Engineer: The target is an N-acetyltransferase domain-containing protein from Streptomyces.

Target sequence: MTAMQTRHARPDDAAAVAGVHVRSWQVAFSGLVPQHYLDAMTPSREEPAWKTRIAAARWPALGVLVAETEAGIVGFAGFGPSEGIPAIAETGTLYAEPEVWGTGIGKQLMLATMATLERADYTQASNC

Starting nanobody sequence: DVQLVESGGGVVQPGGSLRLSCVASGYTYHLFLMGWYRQAPGKEREKVAHIIIGGPPNYADSAKGRFTISRDESKNTVYLQMNSLRPEDTAAYYCRARDFITLESYWGQGTLVTVSS

The predicted pose of the binder on its target:
Amino acid sequence: MTAMQTRHARPDDAAAVAGVHVRSWQVAFSGLVPQHYLDAMTPSREEPAWKTRIAAARWPALGVLVAETEAGIVGFAGFGPSEGIPAIAETGTLYAEPEVWGTGIGKQLMLATMATLERADYTQASNC
Amino acid sequence: DVQLVESGGGVVQPGGSLRLSCVASGYTYHLFLMGWYRQAPGKEREKVAHIIIGGPPNYADSAKGRFTISRDESKNTVYLQMNSLRPEDTAAYYCRARDFITLESYWGQGTLVTVSS
Repeated sequence: MTAMQTRHARPDDAAAVAGVHVRSWQVAFSGLVPQHYLDAMTPSREEPAWKTRIAAARWPALGVLVAETEAGIVGFAGFGPSEGIPAIAETGTLYAEPEVWGTGIGKQLMLATMATLERADYTQASNC
Repeated sequence: DVQLVESGGGVVQPGGSLRLSCVASGYTYHLFLMGWYRQAPGKEREKVAHIIIGGPPNYADSAKGRFTISRDESKNTVYLQMNSLRPEDTAAYYCRARDFITLESYWGQGTLVTVSS
């Protein structure tokens, strides 16, 4: 089992987060969405949006957690207030590198997200 | 920079059918969730159905068995097939898309559905 820590994402993590995002989608959605959609995704194209998202964090209510090992960032979880119902959190952006699927990293990220949201005074959390 | 345009609304008799379409344009690669919401006069906006990339449709109880959401990724379009329409389905129907990264929603301007004899 690879040692893993969760922490707040920093803006300098944006490239790594974009990489996890793109690689996880390309594997998870292969055969489920058109290939040209997946082929248009690259880490460099997605990085500016991730940098903006990470920089906009307002802990503990809005942010991105990362899962980090000696090999670098291998997963992330994004969360924030649900549109239209501010007391409800949404946790719809949790992904990890395909090679760490089934290792418990997703569960650890989800538990850390739930603990963070508890401190944020939301009354409820929902997945997209 | 994402625009949603609904179409397909109109006036139909009870028991009739309509098919709504919503076309997304602009930078659509972040649109993880697309769906339909409605707002009847004097009521709060409510979910009708949504669909996420790679996931099953999700329906409000009022829509189950009568409405079908589908998504055509090659056309950046989401559809709502509405069958067995009832007067209580009368509402403005709005398309929603949600950005995977920013978590912000985009909304269309709505298309009106009126069910009356």

Analyst: All structures and binding effects here are computed predictions, not laboratory measurements.

Engineer: The first trial is I53L, in the binder's CDR2 loop. What does isoleucine touch, and what happens?

Analyst: The starting design has no reliable pose to read contacts from. Predicted affinity rises, making I53L the reference. Leucine lies against target W25, V33 and Y37, and its different branching may suit that hydrophobic patch.

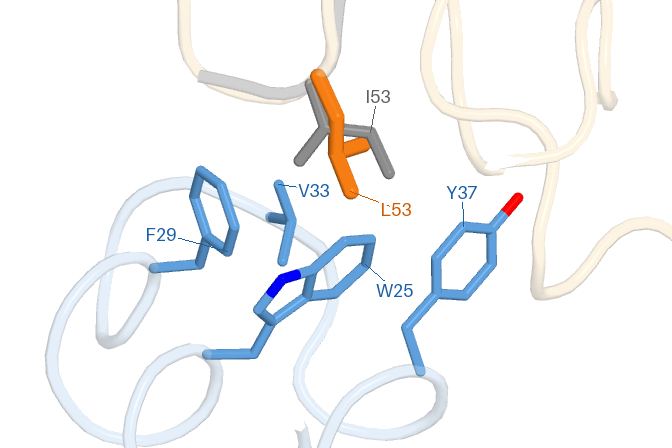
I53L beside target W25, F29, V33 and Y37, with the old side chain gray, the new one orange and target residues blue. Throughout, dashed lines are the polar contacts of just the one model drawn; the text goes by what most predictions agree on, which may be fewer bonds.

Engineer: In CDR1, H30 hydrogen-bonds to target E46. What does H30N do?

Analyst: It is predicted to destabilize the complex greatly, leaving no dependable pose. The shorter asparagine may lack histidine's reach and flat surface.

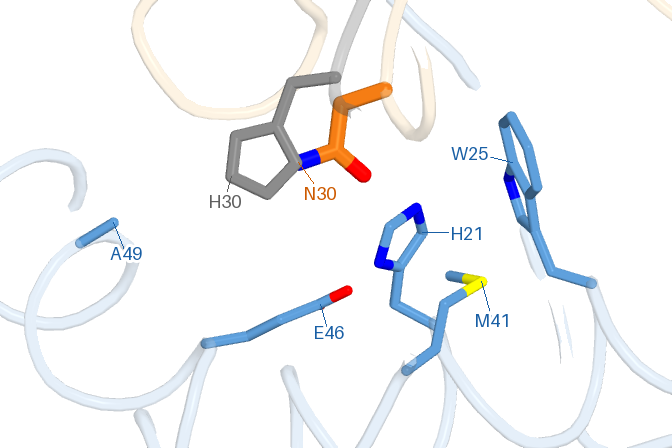
H30N near target H21, W25, M41, E46 and A49.

Engineer: Y27, also in CDR1, only grazes target R45 and E46. And Y27F?

Analyst: Predicted affinity falls, and the binder's placement becomes uncertain. Only a hydroxyl is removed, and those faint contacts don't explain its importance.

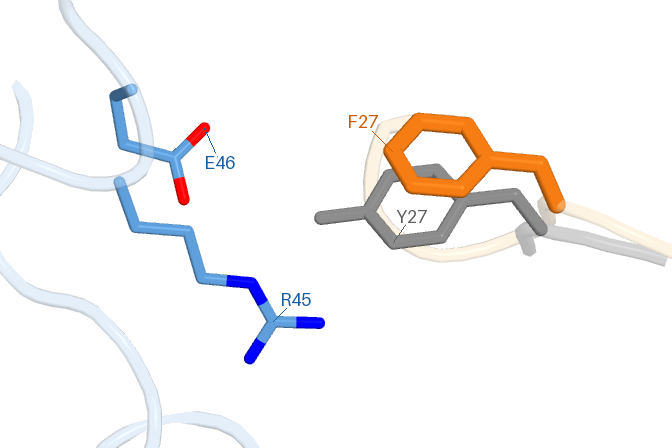
Y27F beside target R45 and E46.

Engineer: What about F100Q with L103G, in CDR3? F100 sits among target H21, W25, W50, F76, T93 and Y95, while L103 rests on target R53.

Analyst: The pair is predicted to destabilize the complex, and no clear pose emerges. Both remove hydrophobic surface, and glycine may loosen the loop, but neither can be blamed alone.

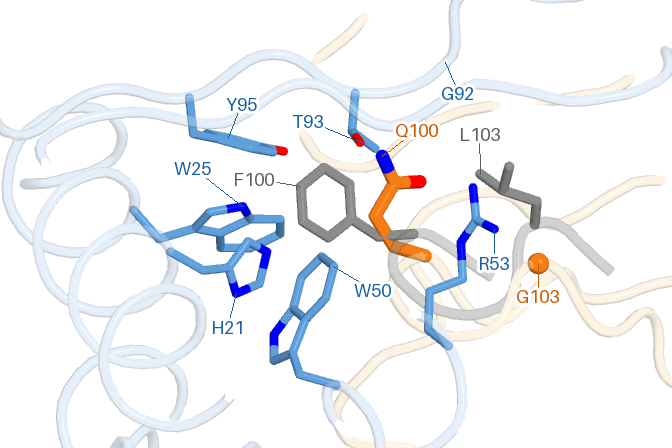
F100Q and L103G with target H21, W25, W50, R53 and Y95.

Engineer: Next come F32L and R98P. Binder F32 touches target W25, and binder R98 bonds to the target's P81 backbone and forms a salt bridge with its E90.

Analyst: Predicted affinity falls sharply, with no trustworthy pose. Proline cannot make that salt bridge and may distort CDR3, though losing the aromatic ring in CDR1 could also contribute.

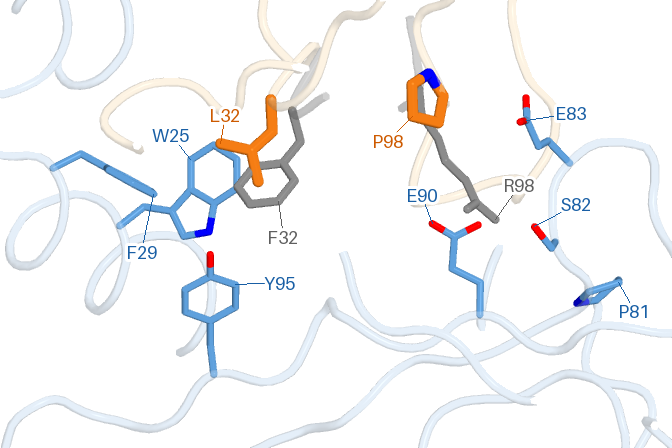
F32L and R98P laid onto the earlier pose, near target W25, F29, P81 and E90.

Engineer: How about T28H with L103W? Binder T28 brushes target Y37, and L103 still rests on target R53.

Analyst: Together they are predicted to stabilize the complex, and both join the reference. H28 finds no lasting partner. W103 spreads across target R53, L62, G78, F79, G80 and E90 and hydrogen-bonds to the P81 backbone. Strand glycines plausibly leave room for a broad ring, although this trial doesn't isolate it. Other contacts shift too: binder S105 meets target E83, which loses its salt bridge to binder R96.

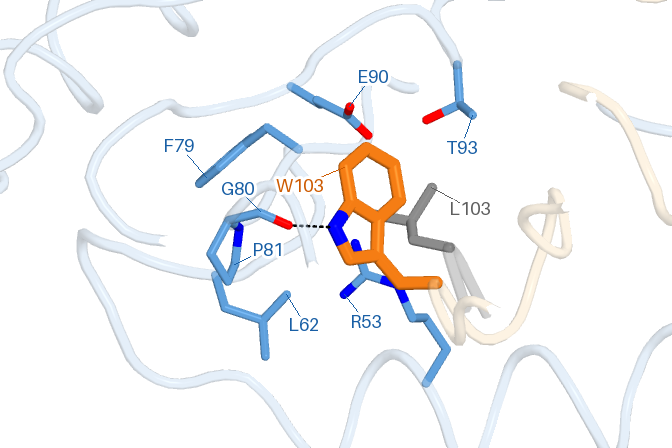
L103W among target R53, L62, F79, G80, P81 and E90.

Engineer: Binder R96 now pairs with target E90, and F100 retains its largely aromatic pocket. What follows from R96K with F100W?

Analyst: A large fall in predicted affinity, and the binder cannot be placed reliably. Tryptophan may crowd the pocket, or lysine may not reproduce arginine's bonding geometry.

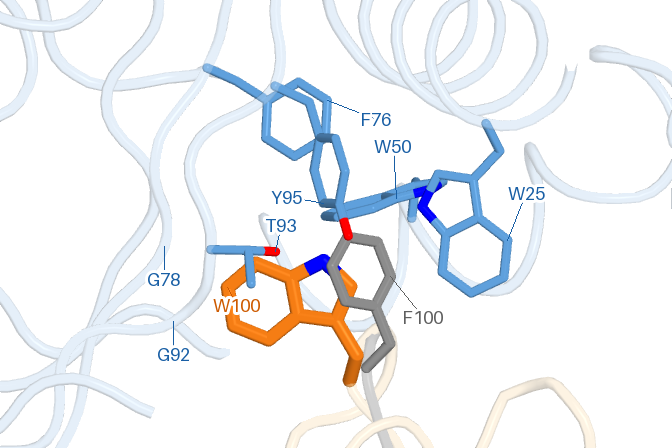
F100W among target W25, W50, F76, T93 and Y95.

Engineer: And L33Y with F100L? L33, in CDR1, contacts target C128, and F100 is in the same pocket.

Analyst: These are predicted to destabilize the complex. Y33 keeps the C128 contact, while L100 holds most of the pocket but no longer reaches target F76. Either that loss or tyrosine's bulk could be responsible.

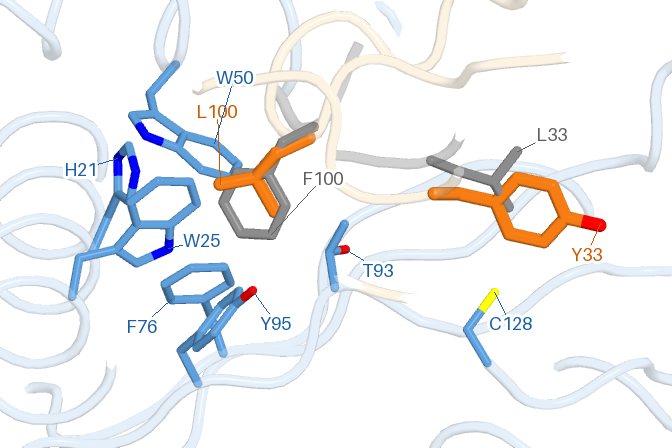
F100L and L33Y with target W25, W50, F76, Y95 and C128.

Engineer: What if F100K alone replaces the ring in that pocket?

Analyst: Predicted affinity drops steeply, and no convincing pose remains. Burying a positive charge among those aromatic side chains is probably costly.

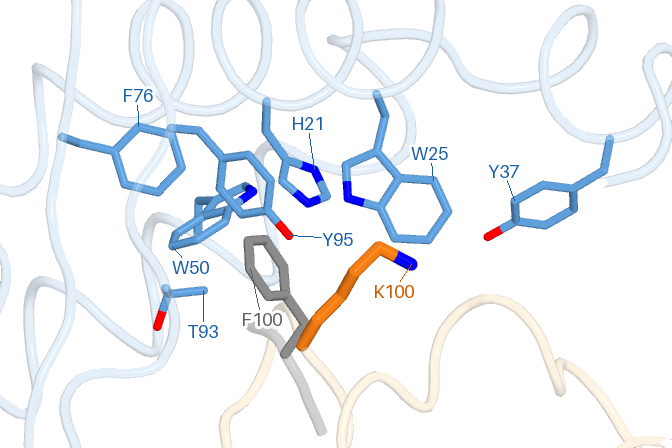
F100K among target H21, W25, W50, F76 and Y95.

Engineer: Take L53N with F100D. Binder L53 lies on target W25 and V33, and F100 again starts in the pocket.

Analyst: Predicted affinity is essentially unchanged, so the reference stays. N53 just skims target W25 and F29, and D100 trades the pocket contacts for a backbone hydrogen bond to target R53. New packing of binder W103 on target G92 and binder W107 on target E83 may compensate. Phenylalanine appears replaceable.

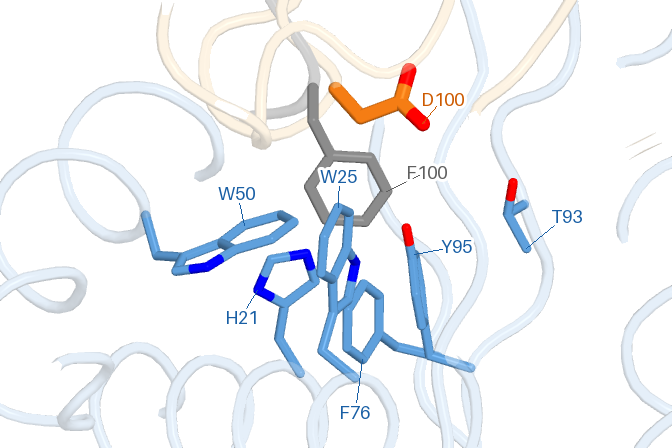
F100D with target H21, W25, W50, F76, T93 and Y95.

Engineer: Binder Y29, in CDR1, leans on target Y37. How does Y29F fare?

Analyst: It is predicted to stabilize the complex and is carried forward. The new phenylalanine has no persistent target contact, but binder H30 exchanges its bond to target E46 for packing against W25, V33 and P34. The benefit may come indirectly, from the loop resettling.

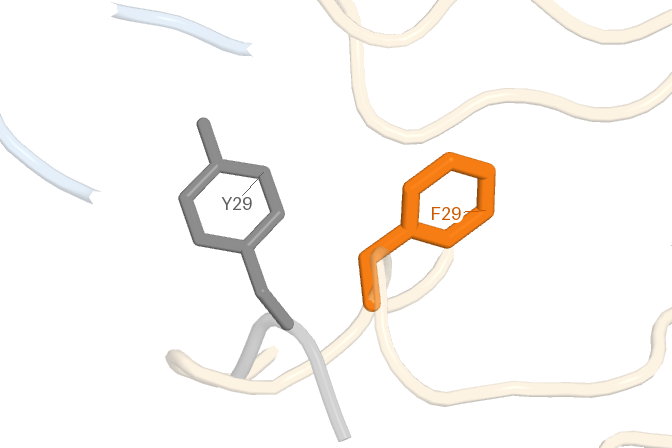
Y29F, with the old binder laid onto the new pose and no target residue close enough to draw.

Engineer: What of L53I with F100K? L53 touches target W25, F29 and V33, and F100 touches target H21, W25, W50, F76 and Y95.

Analyst: The combination is predicted to destabilize the complex severely. I53 keeps its patch and adds target L32, while K100 makes a salt bridge with target E90 and bonds to the T91 backbone. Those bonds may not repay stripping water from lysine, consistent with F100K alone.

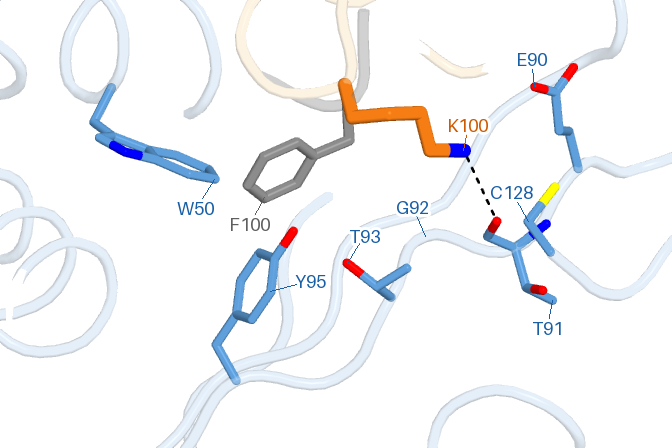
F100K near target W50, E90, T91, G92 and Y95.

Engineer: Now N58K with F100Q. N58, in CDR2, hardly reaches target N127, and F100 occupies its pocket.

Analyst: Predicted affinity rises, and both substitutions enter the reference. K58 hydrogen-bonds to the backbone of target N127, while Q100 only brushes target W50, G92 and T93. Binder H28 gains a hydrogen bond to target Y37, and framework K47 a salt bridge with target E90. Lysine's reach and a repositioned binder may outweigh the lost packing, but the credit can't be divided.

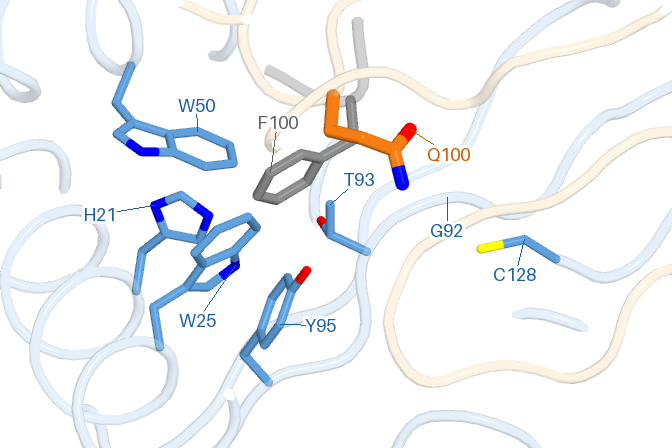
F100Q near target H21, W25, W50, G92 and T93.

Engineer: Binder Y27 now rests against target Y37, and binder S105 against target E83. What do Y27F and S105G do?

Analyst: Predicted affinity falls a long way. Both contacts fade, and the bonds from binder H28, K47 and R96 to target Y37, S126 and E90, respectively, disappear. R96 turns to target E83 instead. The substitutions may disturb a shared polar network.

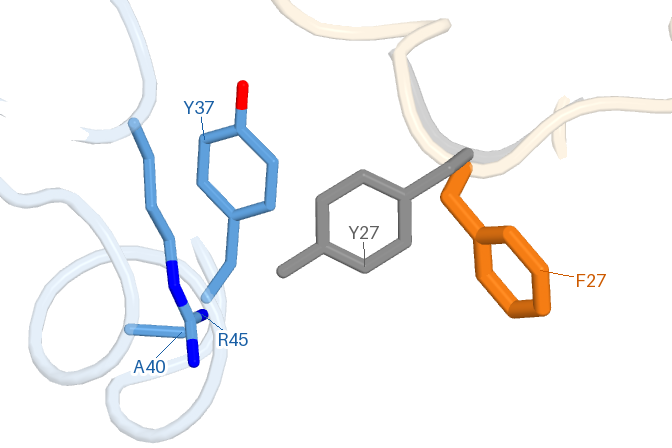
Y27F beside target Y37, A40 and R45.

Engineer: Suppose Y27F comes with P56I. Y27 starts on target Y37, and P56, in CDR2, has no regular partner.

Analyst: That is predicted to destabilize the complex strongly. F27 scarcely meets target Y37, and I56 grazes target C128. Given its earlier result alone, Y27F is the likelier cause.

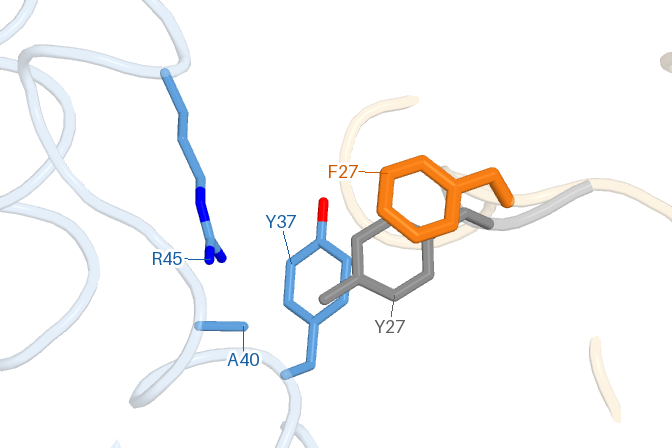
Y27F with target Y37, A40 and R45.

Engineer: And P56I by itself, replacing that unengaged proline?

Analyst: Predicted affinity holds about level, and the reference keeps proline. The light touch of I56 on target C128 seems to add little, which points to Y27F as the source of the previous loss.

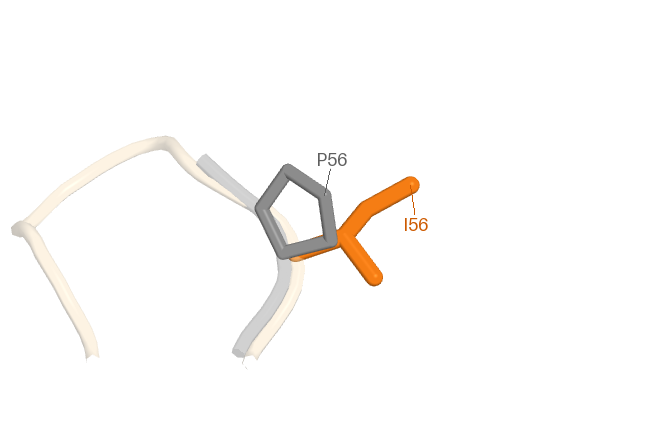
P56I, with no target residue near enough to draw.

Engineer: Binder L33 now only skims target C128. What happens with L33P?

Analyst: Predicted affinity falls. P33 and binder H50 both settle against target C128, but binder K47 loses its salt bridge with target E90. That loss, or proline's constraint on the backbone, may outweigh the added packing.

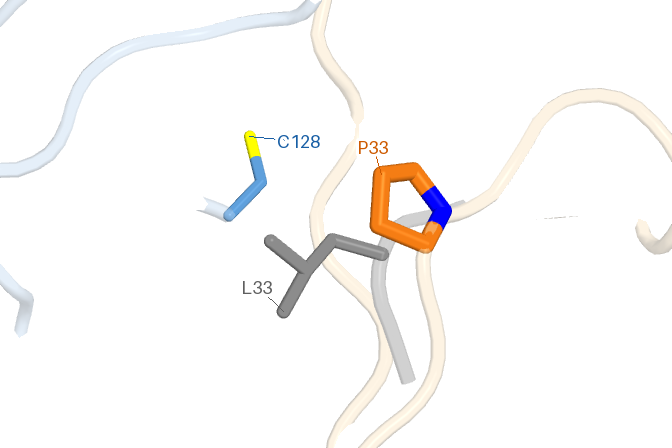
L33P beside target C128.

Engineer: Which design is best overall?

Analyst: The one carrying T28H, Y29F, I53L, N58K, F100Q and L103W. Its predicted affinity is far above the start's, and its interface is modelled with confidence.

Final sequence: DVQLVESGGGVVQPGGSLRLSCVASGYHFHLFLMGWYRQAPGKEREKVAHIILGGPPKYADSAKGRFTISRDESKNTVYLQMNSLRPEDTAAYYCRARDQITWESYWGQGTLVTVSS

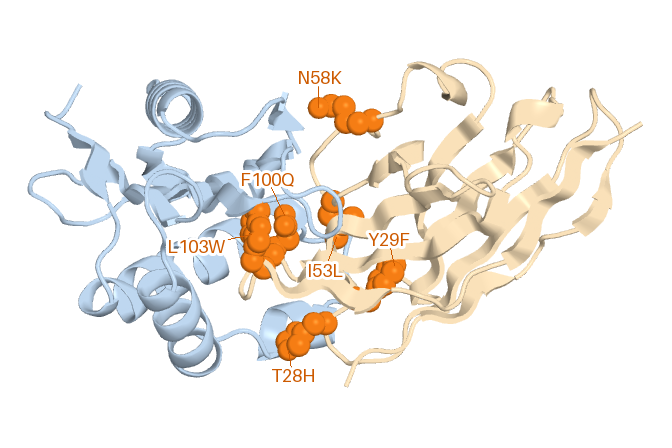
The final complex, with the target pale blue, the binder pale orange and side chains that differ from the start as orange spheres.

Engineer: So what does this target want from a binder?

Analyst: The predictions favor covering two surfaces. Binder H30, L31 and L53 supply ring and aliphatic packing around target W25, with Y27 and H28 engaging target Y37 nearby. In CDR3, a broad tryptophan at 103 covers the target strands around G80 and G92, while I101 meets target H21 and W50. Positive side chains at binder 47, 96 and 98 pair with target E90, and a long hydrogen-bond donor at 58 reaches the target's N127 backbone.

Binder position 100 need not be aromatic, since glutamine serves alongside N58K, but the predictions disfavor lysine there. They also argue against removing the hydroxyl at 27, or placing asparagine at 30 or proline at 33. Proline at 98 and glycine at 103 or 105 look unfavorable too, though that evidence comes only from paired substitutions.